What a nanobody needs to bind conoporin

A tyrosine on a short helix of conoporin, ringed by nanobody side chains, marks the site studied here. Other aromatic residues of this target lie along the helix and in the neighboring strand and loops. All structures are computed, so read every effect on binding as a prediction rather than a measurement.

Target sequence: MDRPLAFLLGYLVVEAAFHYTLAEMTVAAIVSAAASTVSAGSTLTGTTLSNLMKNDYRVNCGIEVENWTRFILAYPVVKIAAGALSIPPGNILPSKREAMVARKTSDSATGTSGTVSWLIEGQSRRIVVMWSAPYDFNFYSNWLGVGITSRGETFNAQGNSWFYQMYYGSNSRSLGFSRSEYYWESNPVIYQDDLIQLSATMSTGHQAQVKMTVRPINASDLATPIKAILKY

Starting nanobody: DVQLVESGGGLVQAGGSLRLSCAASGFTFRDLVDYWGRQAPGKGREWVSFILSDGSYIAYASSVKGRFTISRDNAKNTLYLQMNNLKPEDTALYYCAKVLRDKRRRFTSWGQGTQVTVSS

The two are predicted to dock like this:
């Protein structure tokens, strides 16, 4: 009789390890399915992010976003803290990849920085990407932030307040985020809530390429082509 | 070492005003941003307002815009928050923060906070 508790604990430990292994395999399957089904949207038809970034500016930041969810990422808002847009963002349909490009300010030693956000249509929150691509690497480096607003916070912040919060500050009740310096590393910056996970990387040079995926927490929220591969 | 000390908190009736101060002392580093945050009991932190060190940009949370004013006195090395038309929902521990740079190192220094309580 004294062994039932030890057996139950052993069973729970094995079951927990089994679930952990299955969860990792499930994410890998989603990544593989997305790789075979996510396709270029209108900004990337017949081209690449690298080609979109070909211009005469020493500093560019190209942002490529893959939407793995069934939700439209809609109504983009850009707030430029430094520089200007070369290619504006658009809506990102389920299973599509879209891009935008920002560039340095003309005739100045100033790179590009700002935020772009999209409404997750029907879900009462925005995703937010913060970039900083400096002109001068002696004191500065590339920085990337990714965040999600609290449920009910559907409007973009006034002015550049999200840029300064995400670049300098900390999380708040209205906006949660993660940020990383891209000096040596290429590890992704990751932030998630109950609905989605954001995962993004940024290259370390002046032709900065940001690549982000928007993955749902629940497989039922995957874009239809991705679910079809996985037989959900 | 940079030390930040907030003062000016207290108990005030709704509709009242308070002026918070944040005195900075310690080693001189390159100043980037000063900001005020707050934390109410049982709630997460909120960013209230910030000011770039050169004064070129000021921002406010929507909940305080038009009622609160951030400022600095560089001669006294002091950050201020003028809070007008206070509401019970403004009740929180208010803290200042200073974002600094030493060569390539960027870091934030925090105050311990000053309590503001707004009674109805």
């Amino acid at each position: 009789m004294d062994r039932p508790l030890a057996f139950l604990l052993g069973y729970l430990v094995v079951e927990a390890a089994f679930h952990y292994t299955l969860a990792e395999m499930t994410v890998a399957a989603i990544v593989s399915a997305a790789a075979s089904t996510v396709s270029a949207g209108s900004t990337l038809t017949g081209t690449t992010l690298s080609n979109l970034m070909k211009n005469d500016y020493r500093v560019n930041c190209g942002i490529e976003v893959e939407n793995w969810t069934r939700f439209i990422l809609a109504y983009p808002v850009v707030k430029i803290a430094a520089g200007a847009l070369s290619i504006p963002p658009g809506n990102i349909l389920p299973s599509k990849r879209e891009a935008m490009v920002a560039r340095k300010t003309s005739d100045s030693a100033t790179g590009t920085s700002g935020t772009v956000s999209w409404l997750i249509e029907g879900q009462s929150r925005r995703i937010v990407v913060m970039w900083s691509a400096p002109y001068d690497f002696n004191f500065y480096s590339n920085w990337l932030g990714v965040g999600i607003t609290s449920r009910g916070e559907t409007f973009n912040a006034q002015g550049n307040s999200w840029f300064y919060q995400m670049y300098y500050g900390s999380n708040s009740r209205s906006l949660g985020f993660s940020r990383s310096e891209y000096y040596w590393e290429s590890n992704p910056v990751i932030y998630q809530d109950d609905l989605i996970q954001l995962s993004a990387t940024m290259s370390t040079g002046h032709q900065a390429q940001v690549k982000m995926t928007v993955r749902p927490i629940n497989a039922s929220d995957l874009a239809t082509p991705i679910k079809a591969i996985l037989k959900y | 070492d940079v030390q930040l000390v907030e003062s000016g908190g207290g108990l005030v009736q709704a509709g009242g005003s308070l002026r918070l101060s944040c005195a900075a002392s310690g080693f001189t580093f390159r100043d980037l941003v000063d900001y005020w945050g707050r934390q109410a009991p049982g709630k997460g932190r909120e960013w209230v307002s910030f000011i770039l060190s050169d004064g070129s940009y000021i921002a406010y949370a929507s909940s305080v815009k038009g009622r609160f004013t951030i400022s600095r006195d560089n001669a006294k090395n002091t950050l201020y928050l003028q809070m007008n038309n206070l509401k019970p929902e403004d009740t929180a521990l208010y803290y200042c923060a200073k974002v600094l740079r030493d060569k390539r190192r960027r870091f934030t220094s925090w105050g311990q906070g000053t309590q503001v309580t707004v009674s109805s």

Numbering runs sequentially along each chain, not by an antibody scheme. That tyrosine is target Tyr168, initially contacted by binder Leu32 and Val33 from the CDR1 loop and Val99 and Arg106 from CDR3. The binder's CDR2 covers target Tyr164. Each candidate makes swaps in the baseline, the best design so far, and is compared with it.

1. In which direction does D31Y/L32E, in CDR1, shift affinity for the target? Prediction: Upward; affinity likely rises. Binder Glu32 keeps leucine's packing against target Tyr168 and adds a hydrogen bond to it, while position 31 makes no steady contact before or after. Elsewhere, binder Trp47 gains a backbone hydrogen bond with target Asn171, and binder Arg104 trades its bond to the target's Tyr140 backbone for one to Tyr183. Neither swap can be credited alone; both enter the baseline.

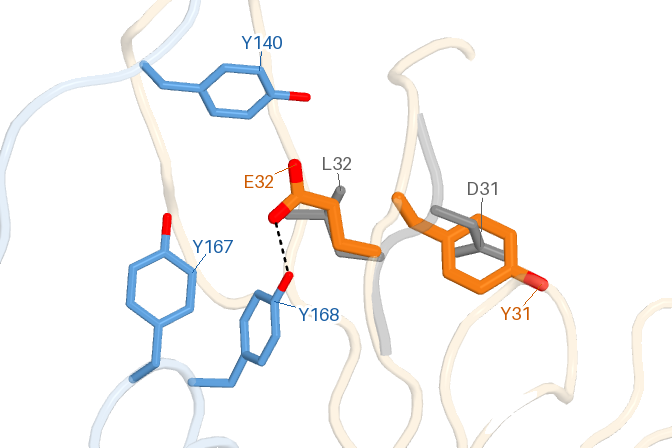
D31Y/L32E beside target Tyr140, Tyr167 and Tyr168, with old side chains gray, new ones orange and target residues blue. These views use one predicted model apiece and draw its polar contacts as dashes; the text follows the consensus of the predictions, so the two can differ.

2. Does binding survive Y35L, in CDR1, intact? Prediction: No, it likely weakens sharply. Binder Tyr35 rests against target Gly169, and with leucine the nanobody cannot be placed reliably. Glycine leaves backbone exposed, which a broad ring may cover better in this baseline.

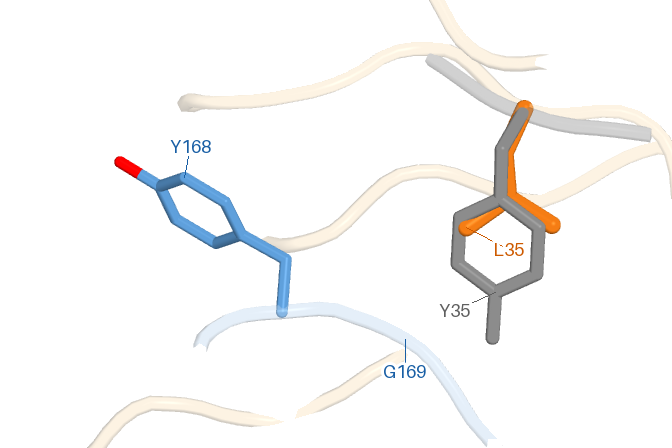
Y35L overlaid on the baseline pose, near target Tyr168 and Gly169.

3. Is binding increased, decreased or unchanged by F50G/R104W, in CDR2 and CDR3? Prediction: Greatly decreased. In the baseline, binder Phe50 lies against target Tyr164, and binder Arg104 hydrogen-bonds to the target's Phe137 backbone and Tyr183. Glycine has no ring, and tryptophan lacks arginine's flexible reach. No dependable complex emerges, and either swap could be responsible.

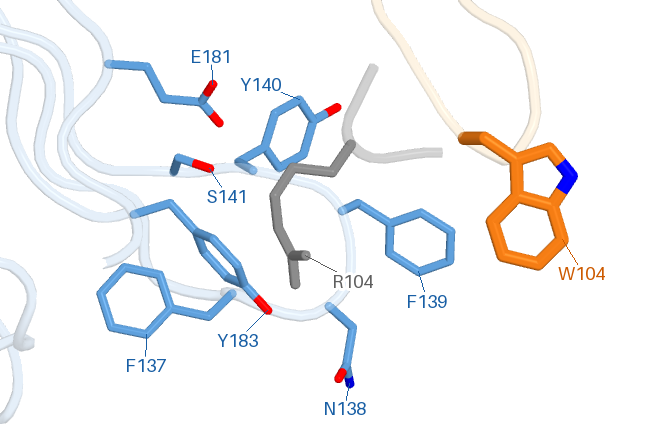
R104W overlaid on the baseline pose, near target Phe137, Glu181 and Tyr183.

4. Which way does F50Y/R104V move affinity? Prediction: Downward; affinity likely drops steeply. Tyrosine preserves the ring facing target Tyr164, but valine's side chain cannot make the hydrogen bonds of binder Arg104. That casts suspicion on position 104, though the paired swaps and an uncertain binding geometry leave the cause open.

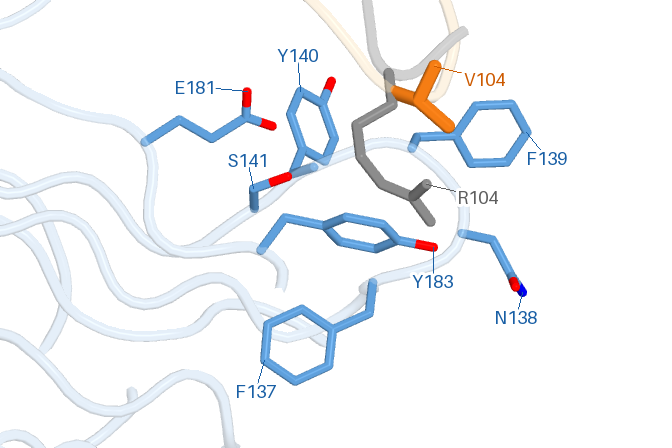
R104V overlaid on the baseline pose, near target Phe137, Tyr140 and Tyr183.

5. Does binding survive R106M, in CDR3, intact? Prediction: Yes, and it likely improves. Binder Arg106 lies against target Trp143 and Tyr167 and hydrogen-bonds to the latter's backbone, but sits near the like charge of target Arg179. Methionine keeps the packing and extends it to target Tyr168. Relieved repulsion and a better nonpolar fit apparently outweigh losing that bond, along with the one from binder Arg101 to the target's Phe139 backbone. Met106 joins the baseline.

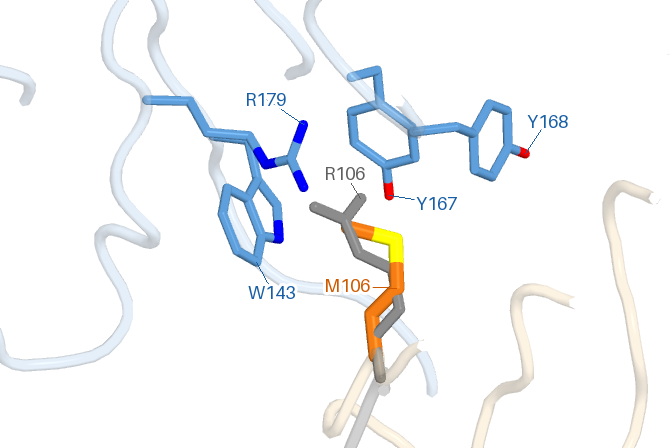
R106M among target Trp143, Tyr167, Tyr168 and Arg179.

6. With Met106 in place, does Y35L leave binding increased, decreased or unchanged? Prediction: Greatly decreased. The ring covering target Gly169 is removed, and again the model finds no convincing placement. The CDR3 improvement does not appear to compensate.

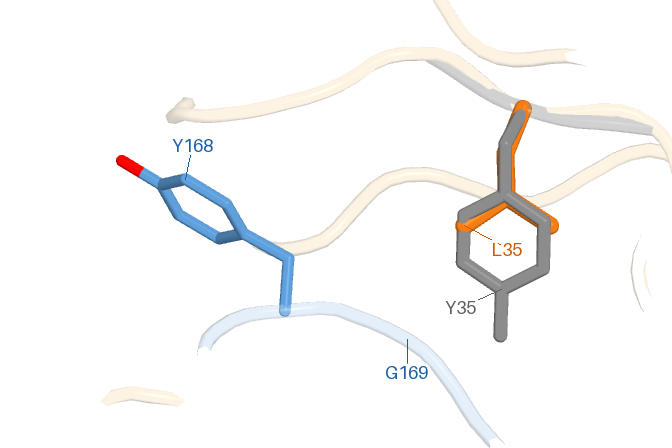
Y35L superimposed on the baseline, beside target Tyr168 and Gly169.

7. In which direction does V33A/Y35L/K103R shift affinity? Prediction: Downward; affinity likely falls a long way. Binder Val33 and Tyr35 cover target Tyr168 and Gly169, while Lys103 in CDR3 only grazes target Asn138 and Phe139. The candidate's contacts are unresolved. Y35L alone could account for the result, so little is learned about its companions.

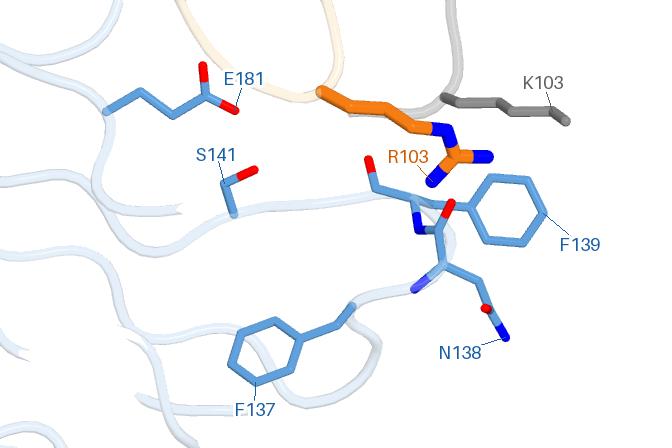
K103R overlaid on the baseline pose, near target Asn138 and Phe139.

8. Does binding come through E32L/V99A/M106Q intact? Prediction: No, it likely weakens severely. All three binder positions contact target Tyr168 in the baseline. The swaps remove a hydrogen-bonding group, shorten a nonpolar side chain and bring a polar amide among aromatic rings. No reliable complex results, perhaps because the enclosure around that tyrosine loosens.

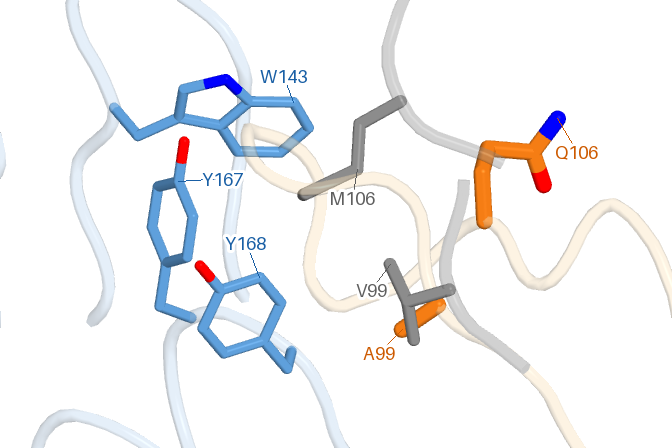
V99A/M106Q overlaid on the baseline pose, near target Trp143, Tyr167 and Tyr168.

9. Is binding increased, decreased or unchanged by Y35L/K103R? Prediction: Greatly decreased. Binder Leu35 gives up tyrosine's packing on target Gly169 and merely brushes target Tyr168. Binder Arg103 hardly reaches target Phe139, and binder Arg30 loses its hydrogen bond to target Tyr140. Exchanging one positive side chain for another seems to offer no rescue for Y35L.

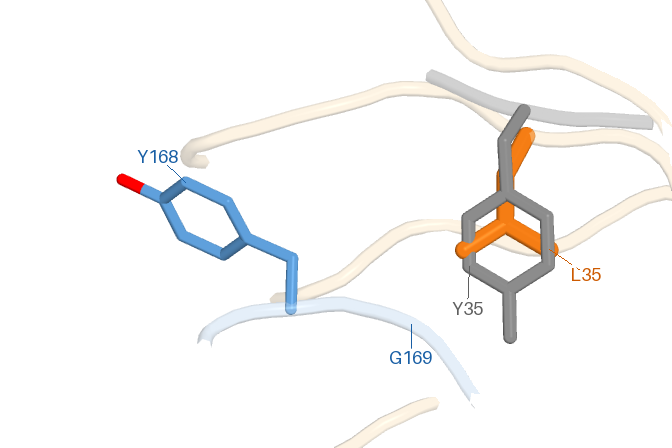
Y35L beside target Tyr168 and Gly169.

10. Which way does E32L/F50P move affinity? Prediction: Downward; affinity likely drops sharply. The binder loses the carboxylate that bonds to target Tyr168 and the ring that meets target Tyr164, and proline may also distort its backbone. With no trustworthy placement, these effects cannot be separated.

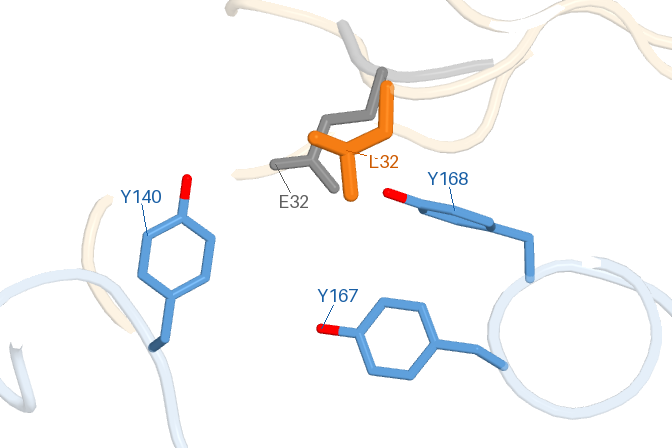
E32L overlaid on the baseline pose, near target Tyr140, Tyr167 and Tyr168.

11. Does binding survive V99D, in CDR3, intact? Prediction: No, it likely weakens greatly. Binder Val99 presses against target Tyr168, whereas the aspartate candidate has no well-defined binding geometry. Burying a charge against that ring probably strips water from it without supplying a suitable partner.

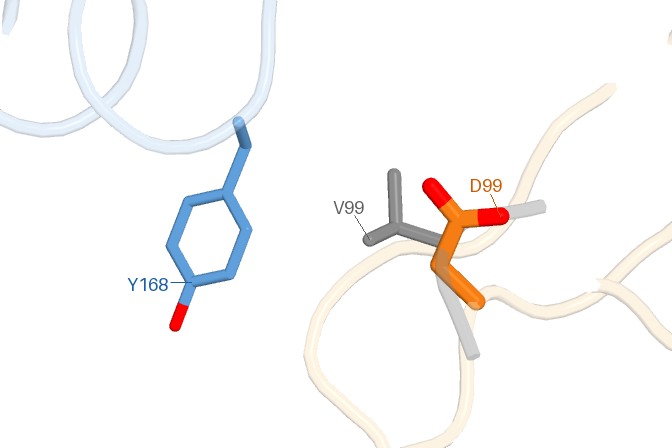
V99D beside target Tyr168.

12. Does E32F/A59G leave binding increased, decreased or unchanged? Prediction: Greatly decreased. Phenylalanine cannot reproduce the hydrogen bond from binder Glu32 to target Tyr168. Binder Ala59 only skims target Ser161, though glycine could loosen CDR2. The modeled complex is too uncertain to tell which matters more.

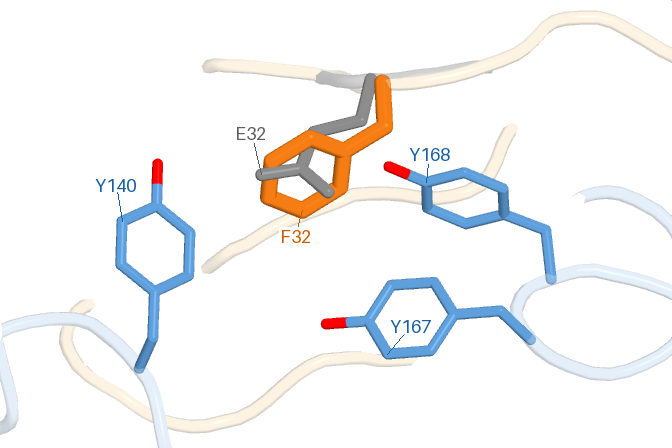
E32F near target Tyr140, Tyr167 and Tyr168.

13. In which direction does R104L shift affinity? Prediction: Downward; affinity likely drops steeply. Binder Arg104 lies along target Phe139, Tyr140, Ser141 and Tyr183, hydrogen-bonding to the target's Phe137 backbone and Tyr183. Leucine alone is enough to leave the placement unresolved. This suggests that arginine's length and polar tip matter, consistent with the tryptophan and valine candidates.

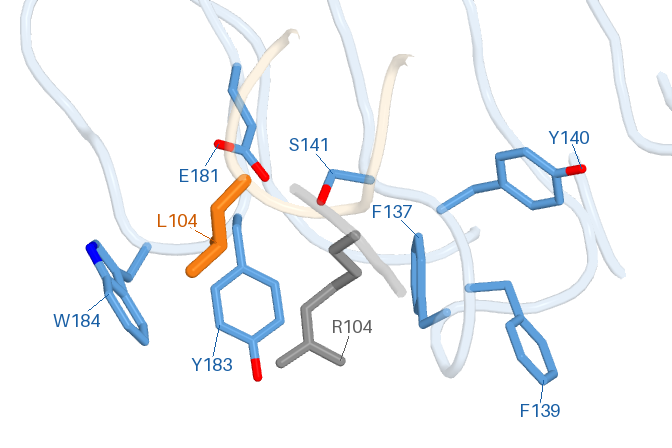
R104L overlaid on the baseline pose, near target Phe137, Tyr140 and Tyr183.

14. Does binding survive Y35L/F50V/D102E intact? Prediction: Yes, and it likely improves. Binder Leu35 now rests on target Gly169 as tyrosine did, while binder Val50 has only a faint contact with target Tyr164, where phenylalanine packed. Position 102, in CDR3, has no steady target contact in either form. These contacts do not explain the gain. A smaller residue at 50 may let leucine settle differently, but a contribution from Glu102 cannot be excluded. All three swaps enter the baseline.

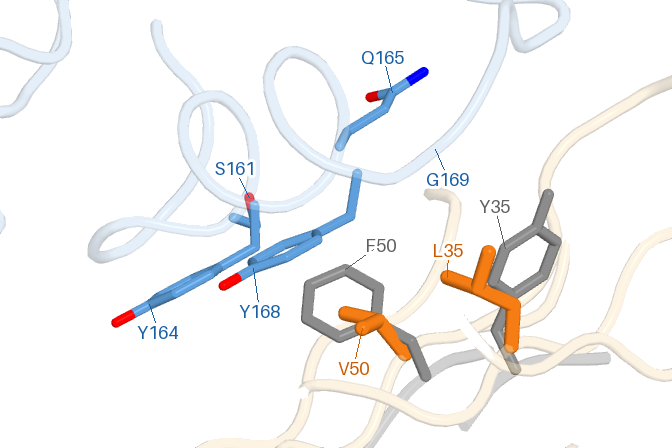
Y35L/F50V near target Tyr164, Gln165, Tyr168 and Gly169.

15. Is binding increased, decreased or unchanged by K103F? Prediction: About unchanged. Binder Lys103 grazes target Asn138 and Phe139, and phenylalanine packs against the latter. The added aromatic contact brings no clear predicted benefit, perhaps because it is peripheral, so the baseline keeps lysine.

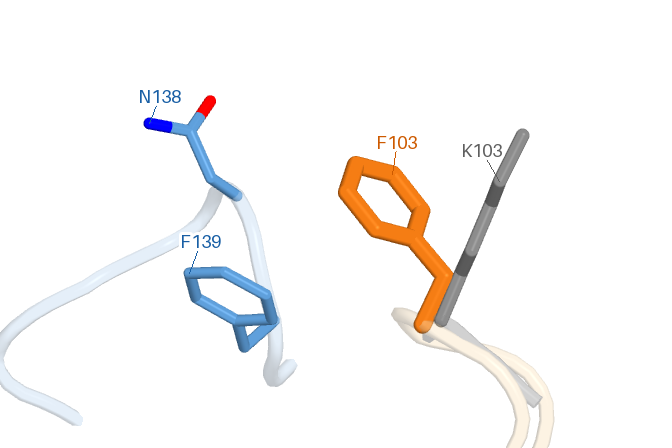
K103F beside target Asn138 and Phe139.

16. Which way does R30I/E32L/V33A, all in CDR1, move affinity? Prediction: Downward; affinity likely falls sharply. Binder Arg30 and Glu32 hydrogen-bond to target Tyr140 and Tyr168 respectively, which their nonpolar replacements cannot do. Alanine also offers target Tyr168 less surface than valine. No credible placement emerges, and no single swap can be blamed.

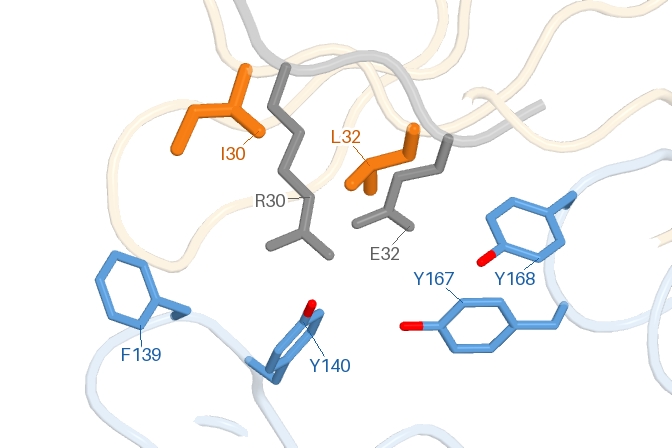
R30I/E32L overlaid on the baseline pose, near target Tyr140 and Tyr168.

The best design overall is candidate 14, which carries D31Y/L32E/Y35L/F50V/D102E/R106M and is predicted to bind far better than the starting nanobody.

Final sequence: DVQLVESGGGLVQAGGSLRLSCAASGFTFRYEVDLWGRQAPGKGREWVSVILSDGSYIAYASSVKGRFTISRDNAKNTLYLQMNNLKPEDTALYYCAKVLREKRRMFTSWGQGTQVTVSS

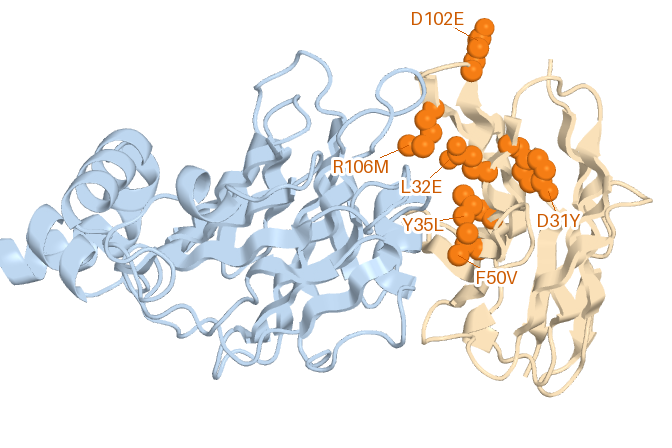
The whole final complex, with the target pale blue, the binder pale orange and side chains that differ from the start as orange spheres.

Against conoporin, the predictions favor a binder that surrounds target Tyr168 with nonpolar Val33, Val99 and Met106, plus a hydrogen-bonding Glu32. They also favor long, polar side chains toward the target's Phe137 to Ser141 loop, most clearly binder Arg104, with Arg30 and Arg101 also in contact. Binder Leu52 and Tyr57 cover target Tyr164, while framework Glu46 and Trp47 pair with target Arg173 and Asn171, although no swap tests these positions.

Over target Gly169, the predictions favor binder Tyr35, or leucine when F50V/D102E accompanies it. They argue against Y35L alone, aspartate at binder position 99, a positive charge at 106 and hydrophobic replacements at 104. Nonpolar residues at 32 also look unfavorable, though that evidence comes only from combined swaps.